# Mutational analysis of an antibody Fv against a DUF1036 protein

The starting design is an antibody Fv, a pair of heavy-chain and light-chain variable domains, modelled against a DUF1036 domain-containing protein from *Brevibacillus laterosporus*.

Target sequence: MSIVFGNNTSRTVFACFSLFDPNCNGWNKFGWWTFEPGRRRVIKEGDTRGLRFFFYAEDAFGNVWNGDLRTTVPQVSFYMCWQDGCPPPCREIGFRQVDTDNSPVFIFDIGSAH

Starting design: VH: QVQLQESGPGLVAPSQSLSITCTVSGFSLTSFAINWVRQPPGKGLEWLGMIRDSGTTYYNSALKSRLSISKDNSKSQVFLKMNSLHTDDTARYYCARQAAFVIVYWGQGTTLTVSS VL: DIVLTQSPASLSASVGETVTITCRASGNIDKYLAWYQQKQGKSPQLLVYYASVLADGVPSRFSGSGSGTQYSLKINSLQPEDFGSYYCQHSYSLPYTFGGGTKLEIK

Predicted starting complex, target first:
């Protein structure tokens, strides 16, 4: 069982994620993961049916896949609990919620459709 | 299409102040950071500072006391100001757009000569 | 501040040769390194970012590699239009810094 995030665009994408994390007693934030065109990566193992996760993604050319859940993250690779202070330099991003279904492997691709 | 254009005074006397304007089009200053970079004649590139979409500024450590970056989002303009000019500040000055951690789109640059 | 040291400072090579330019960082920059080409009288143009990702429109004869503190740009089968200056730049921490540059001259 897993959540798989994929890049179905023609450019390299950099992404952040938020998952429920018992080690955080709540939600984590982590990133910046690199997704080459067509690349898929497992972001969570285990039973993921009926769950939700959050993501933010961007490329170097101004394309953004975002949502309304605002948070502050470091500019470079990180792993933190949601309530942790962000070590500068930091930037604000908008997380998008994705709800999983009853599939044993849930695949979410950001697409090339504009 | 993404475009950046610098404009400045061209020639300035030592000890005076510099103001260069970067006018942008094809994107909003509320969505991208703008970096300033200079290049003395025949020499390498030197990062001067940036202003983020939020308005937060960061500066080159050696020049911080003399630099100020600001912007007017509604006019699509970013401003670089530098005080107490020296002849060593003679250079081509660029503004450039950053997305993520990457500077991709550059203006043509404008030349500043500091000479009495 | 992280200092980027480029080698060599200048380089002469013939069309068809393969060249490598190196960039050493004074501290870990975790692949947050870009390479720029600058032709005489022109603005810099991005070649490579995140150490190894080729920018749009850049010929595949260019490639970047490296991690930690050691990075390189490789140009296979040099063409006449490849002459000019090359700069590495890091975005791992603030302030950003550039390497000192490498001037590539075609014999």
């Amino acid at each position: 069982m897993s959540i798989v995030f994929g890049n179905n665009t023609s450019r390299t994408v950099f992404a952040c994620f938020s998952l429920f994390d018992p080690n955080c007693n709540g939600w984590n934030k982590f990133g910046w993961w690199t997704f080459e065109p067509g690349r898929r990566r497992v972001i969570k193992e285990g039973d993921t049916r009926g769950l939700r996760f959050f993501f933010y993604a961007e490329d170097a050319f101004g394309n953004v896949w975002n949502g309304d859940l605002r948070t502050t993250v470091p500019q470079v690779s990180f792993y933190m609990c949601w309530q942790d202070g962000c070590p500068p330099p930091c930037r604000e991003i908008g997380f998008r919620q994705v709800d999983t279904d009853n599939s044993p492997v849930f695949i979410f691709d950001i697409g090339s459709a504009h | 299409q993404v475009q950046l254009q610098e404009s400045g005074p061209g020639l300035v006397a030592p000890s005076q102040s510099l103001s260069i304007t970067c006018t942008v089009s094809g994107f909003s200053l509320t969505s991208f950071a703008i970096n300033w970079v200079r290049q003395p004649p025949g020499k390498g590139l030197e990062w001067l500072g940036m202003i983020r979409d939020s308005g937060t500024t960061y500066y080159n450590s050696a020049l911080k006391s003399r630099l100020s970056i600001s912007k007017d989002n509604s006019k699509s303009q970013v401003f670089l100001k530098m005080n107490s000019l020296h002849t060593d500040d003679t250079a081509r000055y660029y503004c450039a757009r950053q997305a993520a951690f990457v500077i991709v789109y550059w203006g043509q640059g404008t030349t500043l000569t500091v000479s009495s | 501040d992280i200092v980027l040291t480029q080698s060599p400072a200048s380089l002469s090579a013939s069309v068809g040769e393969t060249v490598t330019i190196t960039c050493r960082a004074s501290g870990n920059i975790d692949k947050y390194l870009a390479w720029y080409q600058q032709k005489q009288g022109k603005s810099p143009q991005l070649l490579v970012y995140y150490a190894s990702v080729l920018a749009d429109g850049v010929p595949s004869r260019f490639s970047g590699s490296g991690s930690g503190t050691q990075y390189s740009l490789k140009i296979n089968s040099l063409q006449p239009e490849d002459f000019g200056s090359y700069y590495c730049q890091h975005s791992y921490s603030l302030p950003y810094t550039f390497g000192g540059g490498t001037k590539l001259e075609i014999k």

Residues are numbered sequentially along each chain, without an antibody numbering scheme. All structures and outcomes here are computational predictions, untested by experiment.

The heavy-chain CDR-H3 loop lies across target Phe14, Glu58, Ala60 and Phe61. The light chain shares this largely hydrophobic patch and reaches target Thr12 and Thr34, while light-chain Asp56 forms a salt bridge with target Arg11. CDR-H2, CDR-L1 and CDR-L3 meet the target loops carrying Gln75 to Ser77 and Pro89. Each variant adds one mutation to the incumbent, the best design so far, and is compared with it.

## 1. Heavy-chain Ala99 to tryptophan

This variant has tryptophan in place of heavy-chain Ala99, a CDR-H3 residue resting against target Ala60. Predicted affinity falls sharply. The model finds no reliable binding arrangement, which suggests that the bulky indole cannot fit where a methyl group sat.

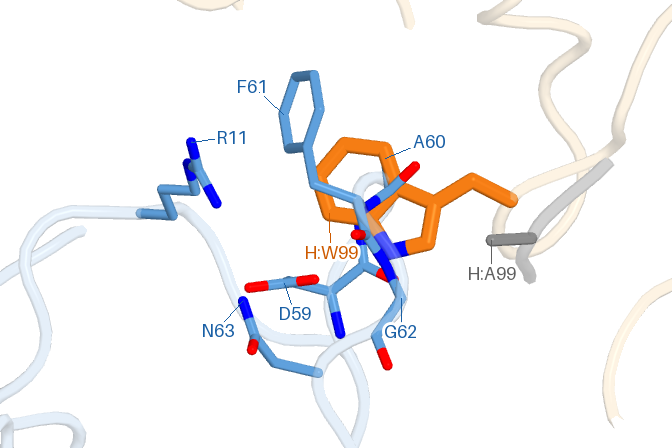
Tryptophan in place of heavy-chain Ala99, overlaid on the earlier pose near target Ala60 and Phe61, with the old side chain gray, the new one orange and target residues blue. The close-ups each come from a single predicted structure, whose polar contacts are dashed; the text counts only contacts that most of the models share.

## 2. Heavy-chain Phe32 to tyrosine

In CDR-H1, heavy-chain Phe32 lies against target Gly62. Tyrosine in its place is computed to be highly unfavorable. The complex has no dependable geometry, so the cause is uncertain, but the added hydroxyl may be crowded or buried without a partner.

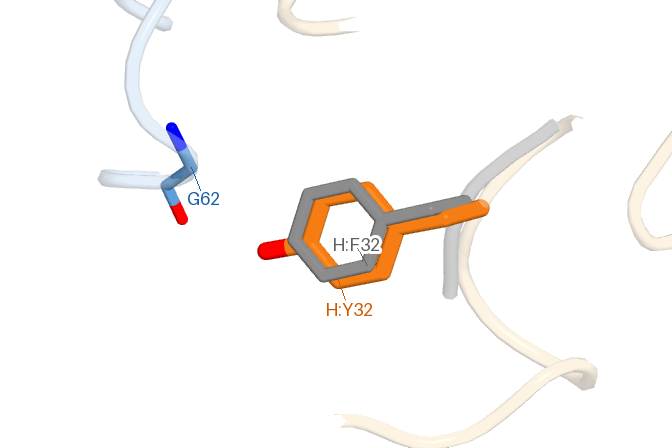
Tyrosine in place of heavy-chain Phe32, overlaid on the earlier pose beside target Gly62.

## 3. Heavy-chain Tyr105 to glutamine

The mutation puts glutamine in place of heavy-chain Tyr105, which only grazes target Phe61 from the end of CDR-H3. The variant is much less likely to bind, by the model, and its placement is uncertain. So slight a contact does not explain the loss; the ring may instead support the loop.

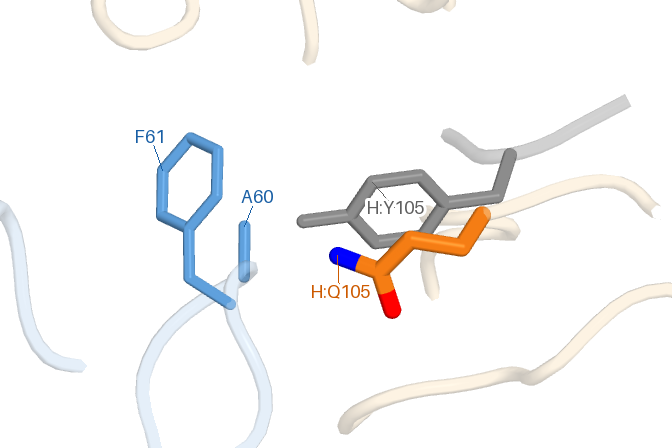
Glutamine in place of heavy-chain Tyr105, with target Ala60 and Phe61.

## 4. Light-chain Tyr32 to leucine

Light-chain Tyr32, in CDR-L1, contacts target Val76 and hydrogen-bonds to the backbone and side chain of target Ser77. With leucine in its place, the design underperforms in silico.

Leucine keeps no consistent target contact, probably because it lacks tyrosine's reach and hydroxyl. CDR-H3 gains contacts with target Phe14 and Trp32, but light-chain Tyr49 loses target Phe14 and light-chain Asp56 loses target Phe61.

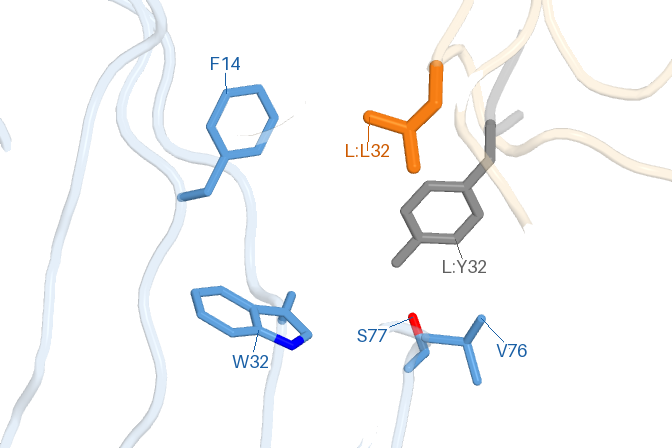
Leucine in place of light-chain Tyr32, with target Phe14, Trp32, Val76 and Ser77.

## 5. Light-chain Leu94 to isoleucine

Here isoleucine stands in place of light-chain Leu94, a CDR-L3 residue touching target Pro89. Predicted affinity rises, and the variant becomes the incumbent.

Isoleucine keeps the proline contact. Heavy-chain Tyr58 gains a hydrogen bond to the backbone of target Cys90, and heavy-chain Phe101 now meets target Gln75. Branching closer to the backbone may let these neighbors settle better without sacrificing hydrophobic contact.

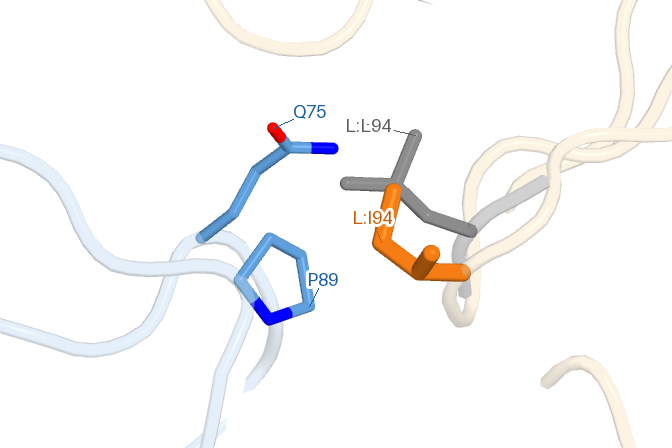
Isoleucine in place of light-chain Leu94, with target Gln75 and Pro89.

## 6. Heavy-chain Arg52 to tyrosine

Heavy-chain Arg52, in CDR-H2, hydrogen-bonds to target Gln75 and lies against target Arg91, bringing like charges together. Tyrosine in its place is predicted to be advantageous and is carried forward alongside light-chain Ile94.

Tyrosine retains both interactions and adds contact with target Pro89. The gain plausibly comes from removing repulsion while giving the proline an aromatic partner. Light-chain Tyr32 loses its bond to the side chain of target Ser77. In this new incumbent, heavy-chain Gln98, light-chain Tyr96 and the backbone of light-chain Ser91 also hydrogen-bond to target Gln75.

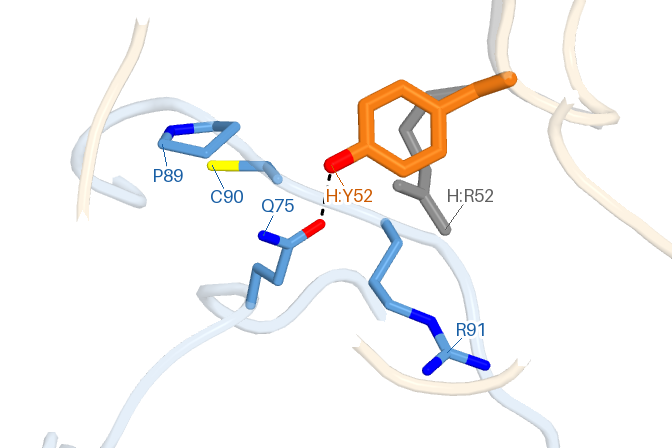
Tyrosine in place of heavy-chain Arg52, with target Gln75, Pro89, Cys90 and Arg91.

## 7. Heavy-chain Tyr58 to histidine

This variant carries histidine in place of heavy-chain Tyr58, a CDR-H2 residue lying against target Pro89. The mutation is predicted to be very damaging.

The smaller, more polar ring only brushes the proline and probably covers it poorly. Target Gln75 gains a bond to the backbone of heavy-chain Ala100 but loses its interactions with heavy-chain Gln98, heavy-chain Phe101 and light-chain Ser91.

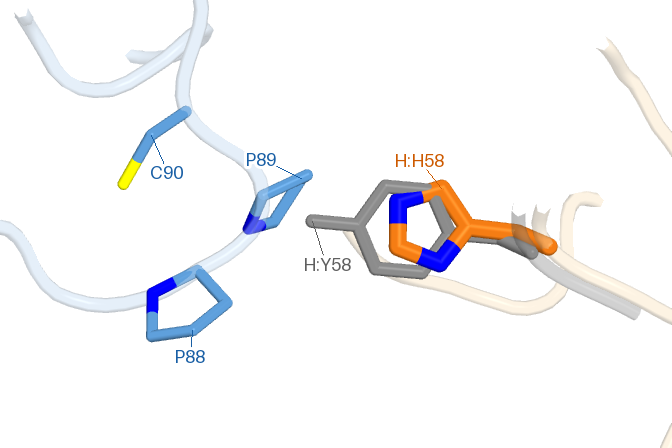
Histidine in place of heavy-chain Tyr58, with target Pro88, Pro89 and Cys90.

## 8. Light-chain Tyr49 to arginine

Light-chain Tyr49 is a framework residue spanning target Phe14, Ala60 and Phe61. Arginine in its place greatly underperforms in silico. No convincing complex emerges, and a flexible, charged side chain is probably a poor match for this nonpolar surface.

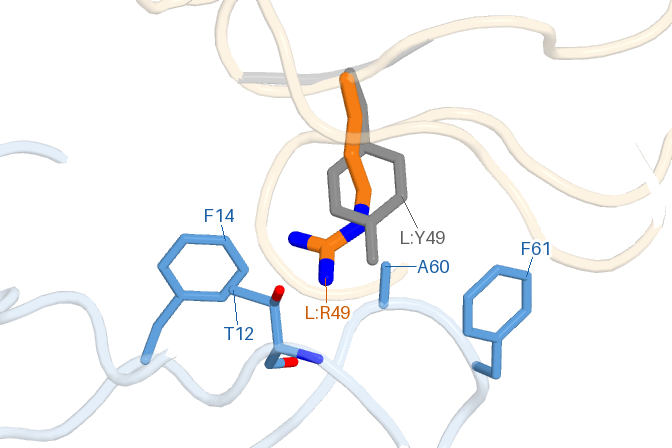
Arginine in place of light-chain Tyr49, overlaid on the earlier pose near target Phe14, Ala60 and Phe61.

## 9. Heavy-chain Ala99 to serine

Serine in place of heavy-chain Ala99 adds a hydroxyl beside target Ala60. The change is computed to be unfavorable.

Serine keeps the contact and hydrogen-bonds to the backbone of target Ala60, but heavy-chain Val104 loses touch with that residue. The new bond apparently does not repay the disturbance to a snug hydrophobic fit.

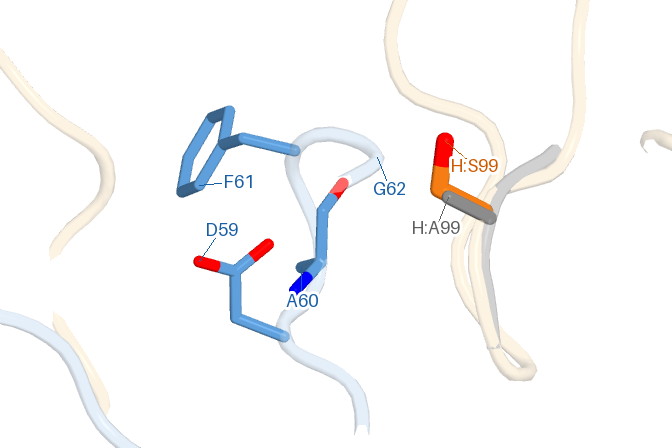
Serine in place of heavy-chain Ala99, with target Asp59 to Gly62.

## 10. Heavy-chain Ala100 to asparagine

The mutation places asparagine at heavy-chain position 100, where the CDR-H3 alanine touches target Glu58. Predicted affinity falls steeply.

Asparagine contacts target Phe14 and Glu58, hydrogen-bonds to the latter, and binds target Gln75 through its backbone. Light-chain Tyr32 also regains its bond to target Ser77. However, heavy-chain Gln98, heavy-chain Phe101 and light-chain Ser91 all lose target Gln75, suggesting that the larger residue displaces a more valuable arrangement.

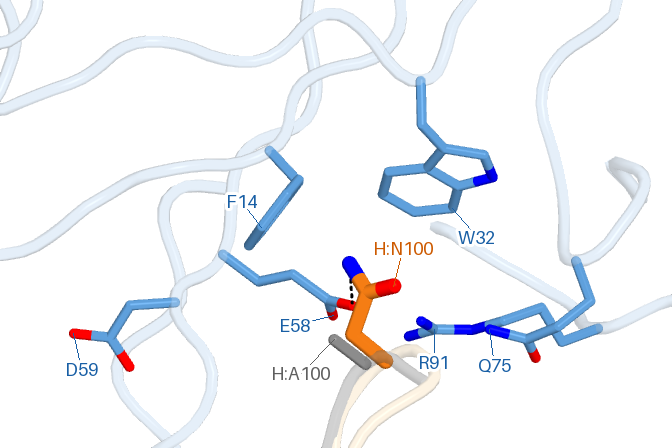
Asparagine in place of heavy-chain Ala100, with target Phe14, Glu58 and Gln75.

## 11. Light-chain Tyr49 to histidine

Histidine in place of light-chain Tyr49 sets a smaller ring against target Phe14, Ala60 and Phe61. By the model, this variant is far less likely to bind.

Histidine no longer reaches target Phe61. Target Gln75 also trades its bonds with heavy-chain Gln98 and light-chain Ser91 and Tyr96 for one with the backbone of heavy-chain Ala100. The position seems to need a ring large enough to span the patch.

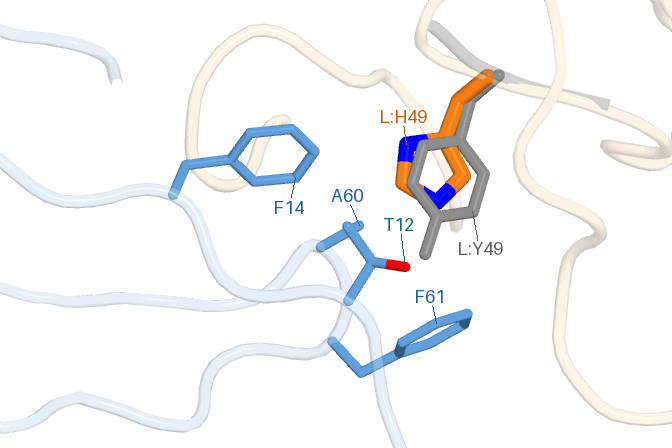
Histidine in place of light-chain Tyr49, with target Phe14, Ala60 and Phe61.

## 12. Heavy-chain Ala99 to asparagine

This variant has asparagine in place of heavy-chain Ala99, next to target Ala60. It underperforms by a wide margin in silico.

Asparagine touches target Ala60 and Phe61 and hydrogen-bonds to the backbone of the former, while light-chain Tyr32 recovers its bond to target Ser77. Yet heavy-chain Arg97 loses its bond to the backbone of target Phe61, and heavy-chain Val104 loses target Ala60. Together with serine and tryptophan, this points to a site with little room beyond a methyl group.

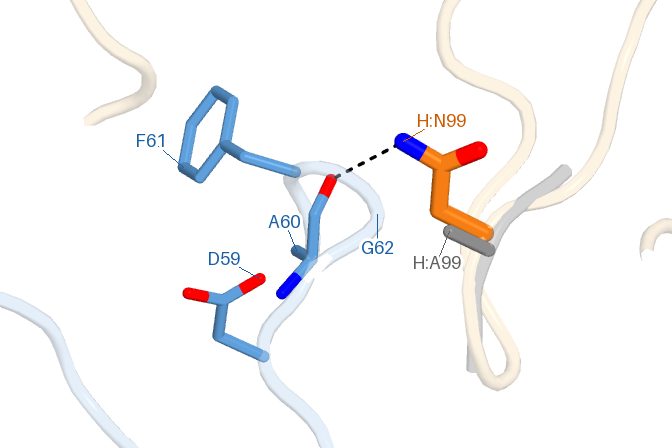
Asparagine in place of heavy-chain Ala99, with target Asp59 to Gly62.

## 13. Light-chain Tyr49 to glutamine

Glutamine in place of light-chain Tyr49 offers a neutral amide to target Phe14, Ala60 and Phe61. The result is computed to be strongly unfavorable, and the model cannot place the Fv with confidence. Since glutamine is uncharged, the missing aromatic surface is a likelier common cause at this position than charge alone.

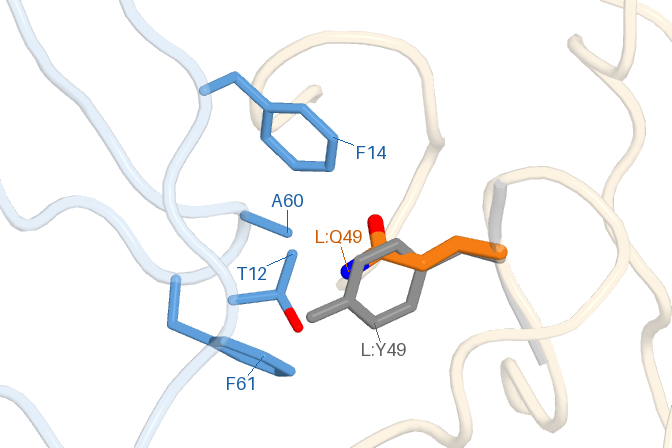
Glutamine in place of light-chain Tyr49, overlaid on the earlier pose near target Phe14, Ala60 and Phe61.

## 14. Light-chain Tyr50 to leucine

In CDR-L2, light-chain Tyr50 rests on target Phe14 and Thr34. Leucine in its place is predicted to be severely damaging.

Both contacts persist, and only the backbone bond from light-chain Ser91 to target Gln75 disappears. The contacts do not readily explain so large a loss, though a flat ring may fit this surface better than a branched chain.

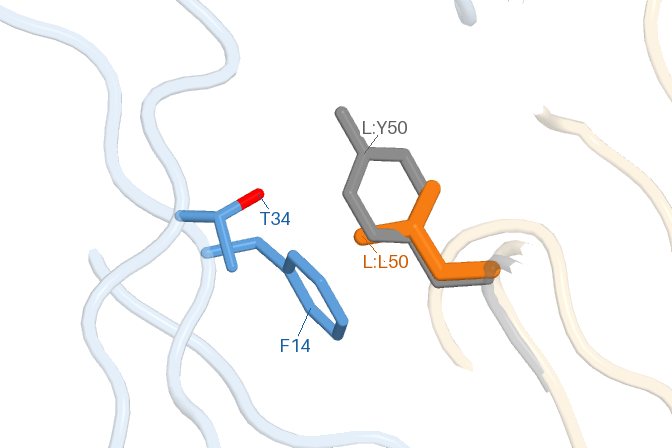
Leucine in place of light-chain Tyr50, with target Phe14 and Thr34.

## 15. Heavy-chain Tyr58 to serine

Serine in place of heavy-chain Tyr58 keeps a hydroxyl but removes the ring that meets target Pro89. Predicted affinity falls markedly, and no trustworthy pose is found. As with histidine, the likely problem is inadequate coverage of the proline.

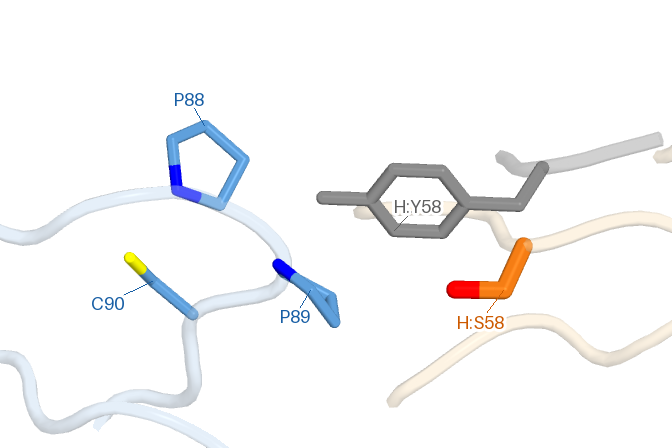
Serine in place of heavy-chain Tyr58, with target Pro88, Pro89 and Cys90.

## 16. Heavy-chain Gln98 to histidine

Heavy-chain Gln98, in CDR-H3, hydrogen-bonds to target Gln75. With histidine in its place, the model rates the design less likely to bind.

Histidine only skims target Gln75, which also loses heavy-chain Phe101 and light-chain Ser91. Bonds form from the backbone of heavy-chain Ala100 to target Glu58 and from light-chain Tyr32 to target Ser77, without making up the deficit. The rigid ring probably cannot reproduce the amide's bonding geometry.

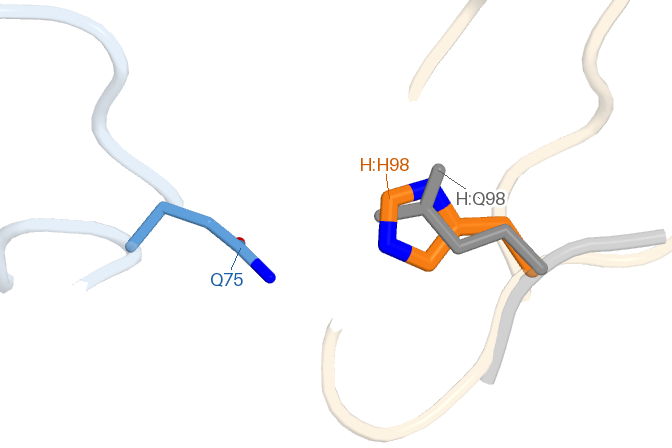
Histidine in place of heavy-chain Gln98, with target Gln75.

## 17. Light-chain Tyr49 to valine

Valine in place of light-chain Tyr49 presents a short hydrophobic side chain to target Phe14, Ala60 and Phe61. It is computed to be very unfavorable.

Valine reaches only target Phe14, which light-chain Tyr50 no longer touches. The backbone of heavy-chain Ala100 bonds to target Glu58 and Gln75, while heavy-chain Gln98 and light-chain Ser91 lose the latter. Hydrophobicity alone appears insufficient without the breadth of tyrosine's ring.

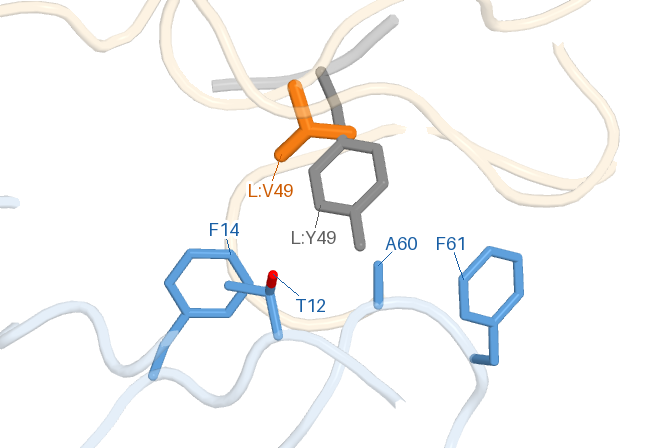
Valine in place of light-chain Tyr49, with target Phe14, Ala60 and Phe61.

## The final design

The best design is variant 6, which combines isoleucine in place of light-chain Leu94 with tyrosine in place of heavy-chain Arg52. It far outperforms the starting design in silico, and its interface is predicted with confidence.

Final design: VH: QVQLQESGPGLVAPSQSLSITCTVSGFSLTSFAINWVRQPPGKGLEWLGMIYDSGTTYYNSALKSRLSISKDNSKSQVFLKMNSLHTDDTARYYCARQAAFVIVYWGQGTTLTVSS VL: DIVLTQSPASLSASVGETVTITCRASGNIDKYLAWYQQKQGKSPQLLVYYASVLADGVPSRFSGSGSGTQYSLKINSLQPEDFGSYYCQHSYSIPYTFGGGTKLEIK

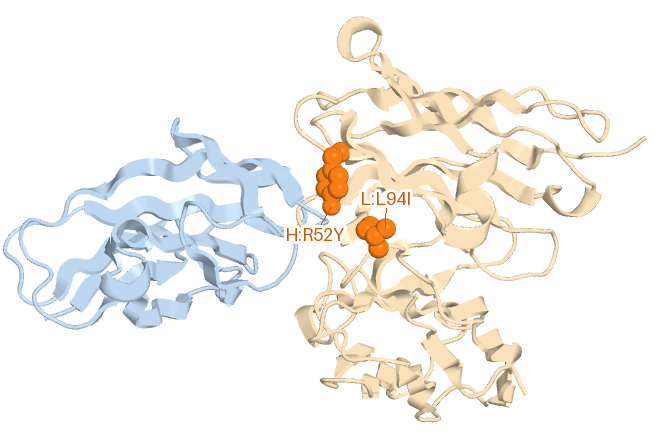
The whole final complex, with the target pale blue, the binder pale orange and the side chains that differ from the start as orange spheres.

## What the predictions favor

Over target Phe14, Ala60 and Phe61, the predictions favor broad aromatic side chains beside small ones. Light-chain Tyr49 and Tyr50 supply the rings, while heavy-chain Ala99 and Ala100 appear to let CDR-H3 sit close. Nearby, phenylalanine is preferred to tyrosine at heavy-chain 32, and heavy-chain Tyr105 is worth keeping despite its marginal contact.

Around target Pro89, they favor isoleucine at light-chain 94 and tyrosines at heavy-chain 52 and 58, with no positive charge facing target Arg91. Target Gln75 is best served by hydrogen bonds from heavy-chain Tyr52 and Gln98, light-chain Tyr96 and the backbone of light-chain Ser91. The adjacent target Val76 and Ser77 favor tyrosine at light-chain 32.

The changes to avoid are shrinking the interface tyrosines, enlarging the CDR-H3 alanines, and adding hydrogen bonds at the expense of existing hydrophobic contacts or the network around target Gln75.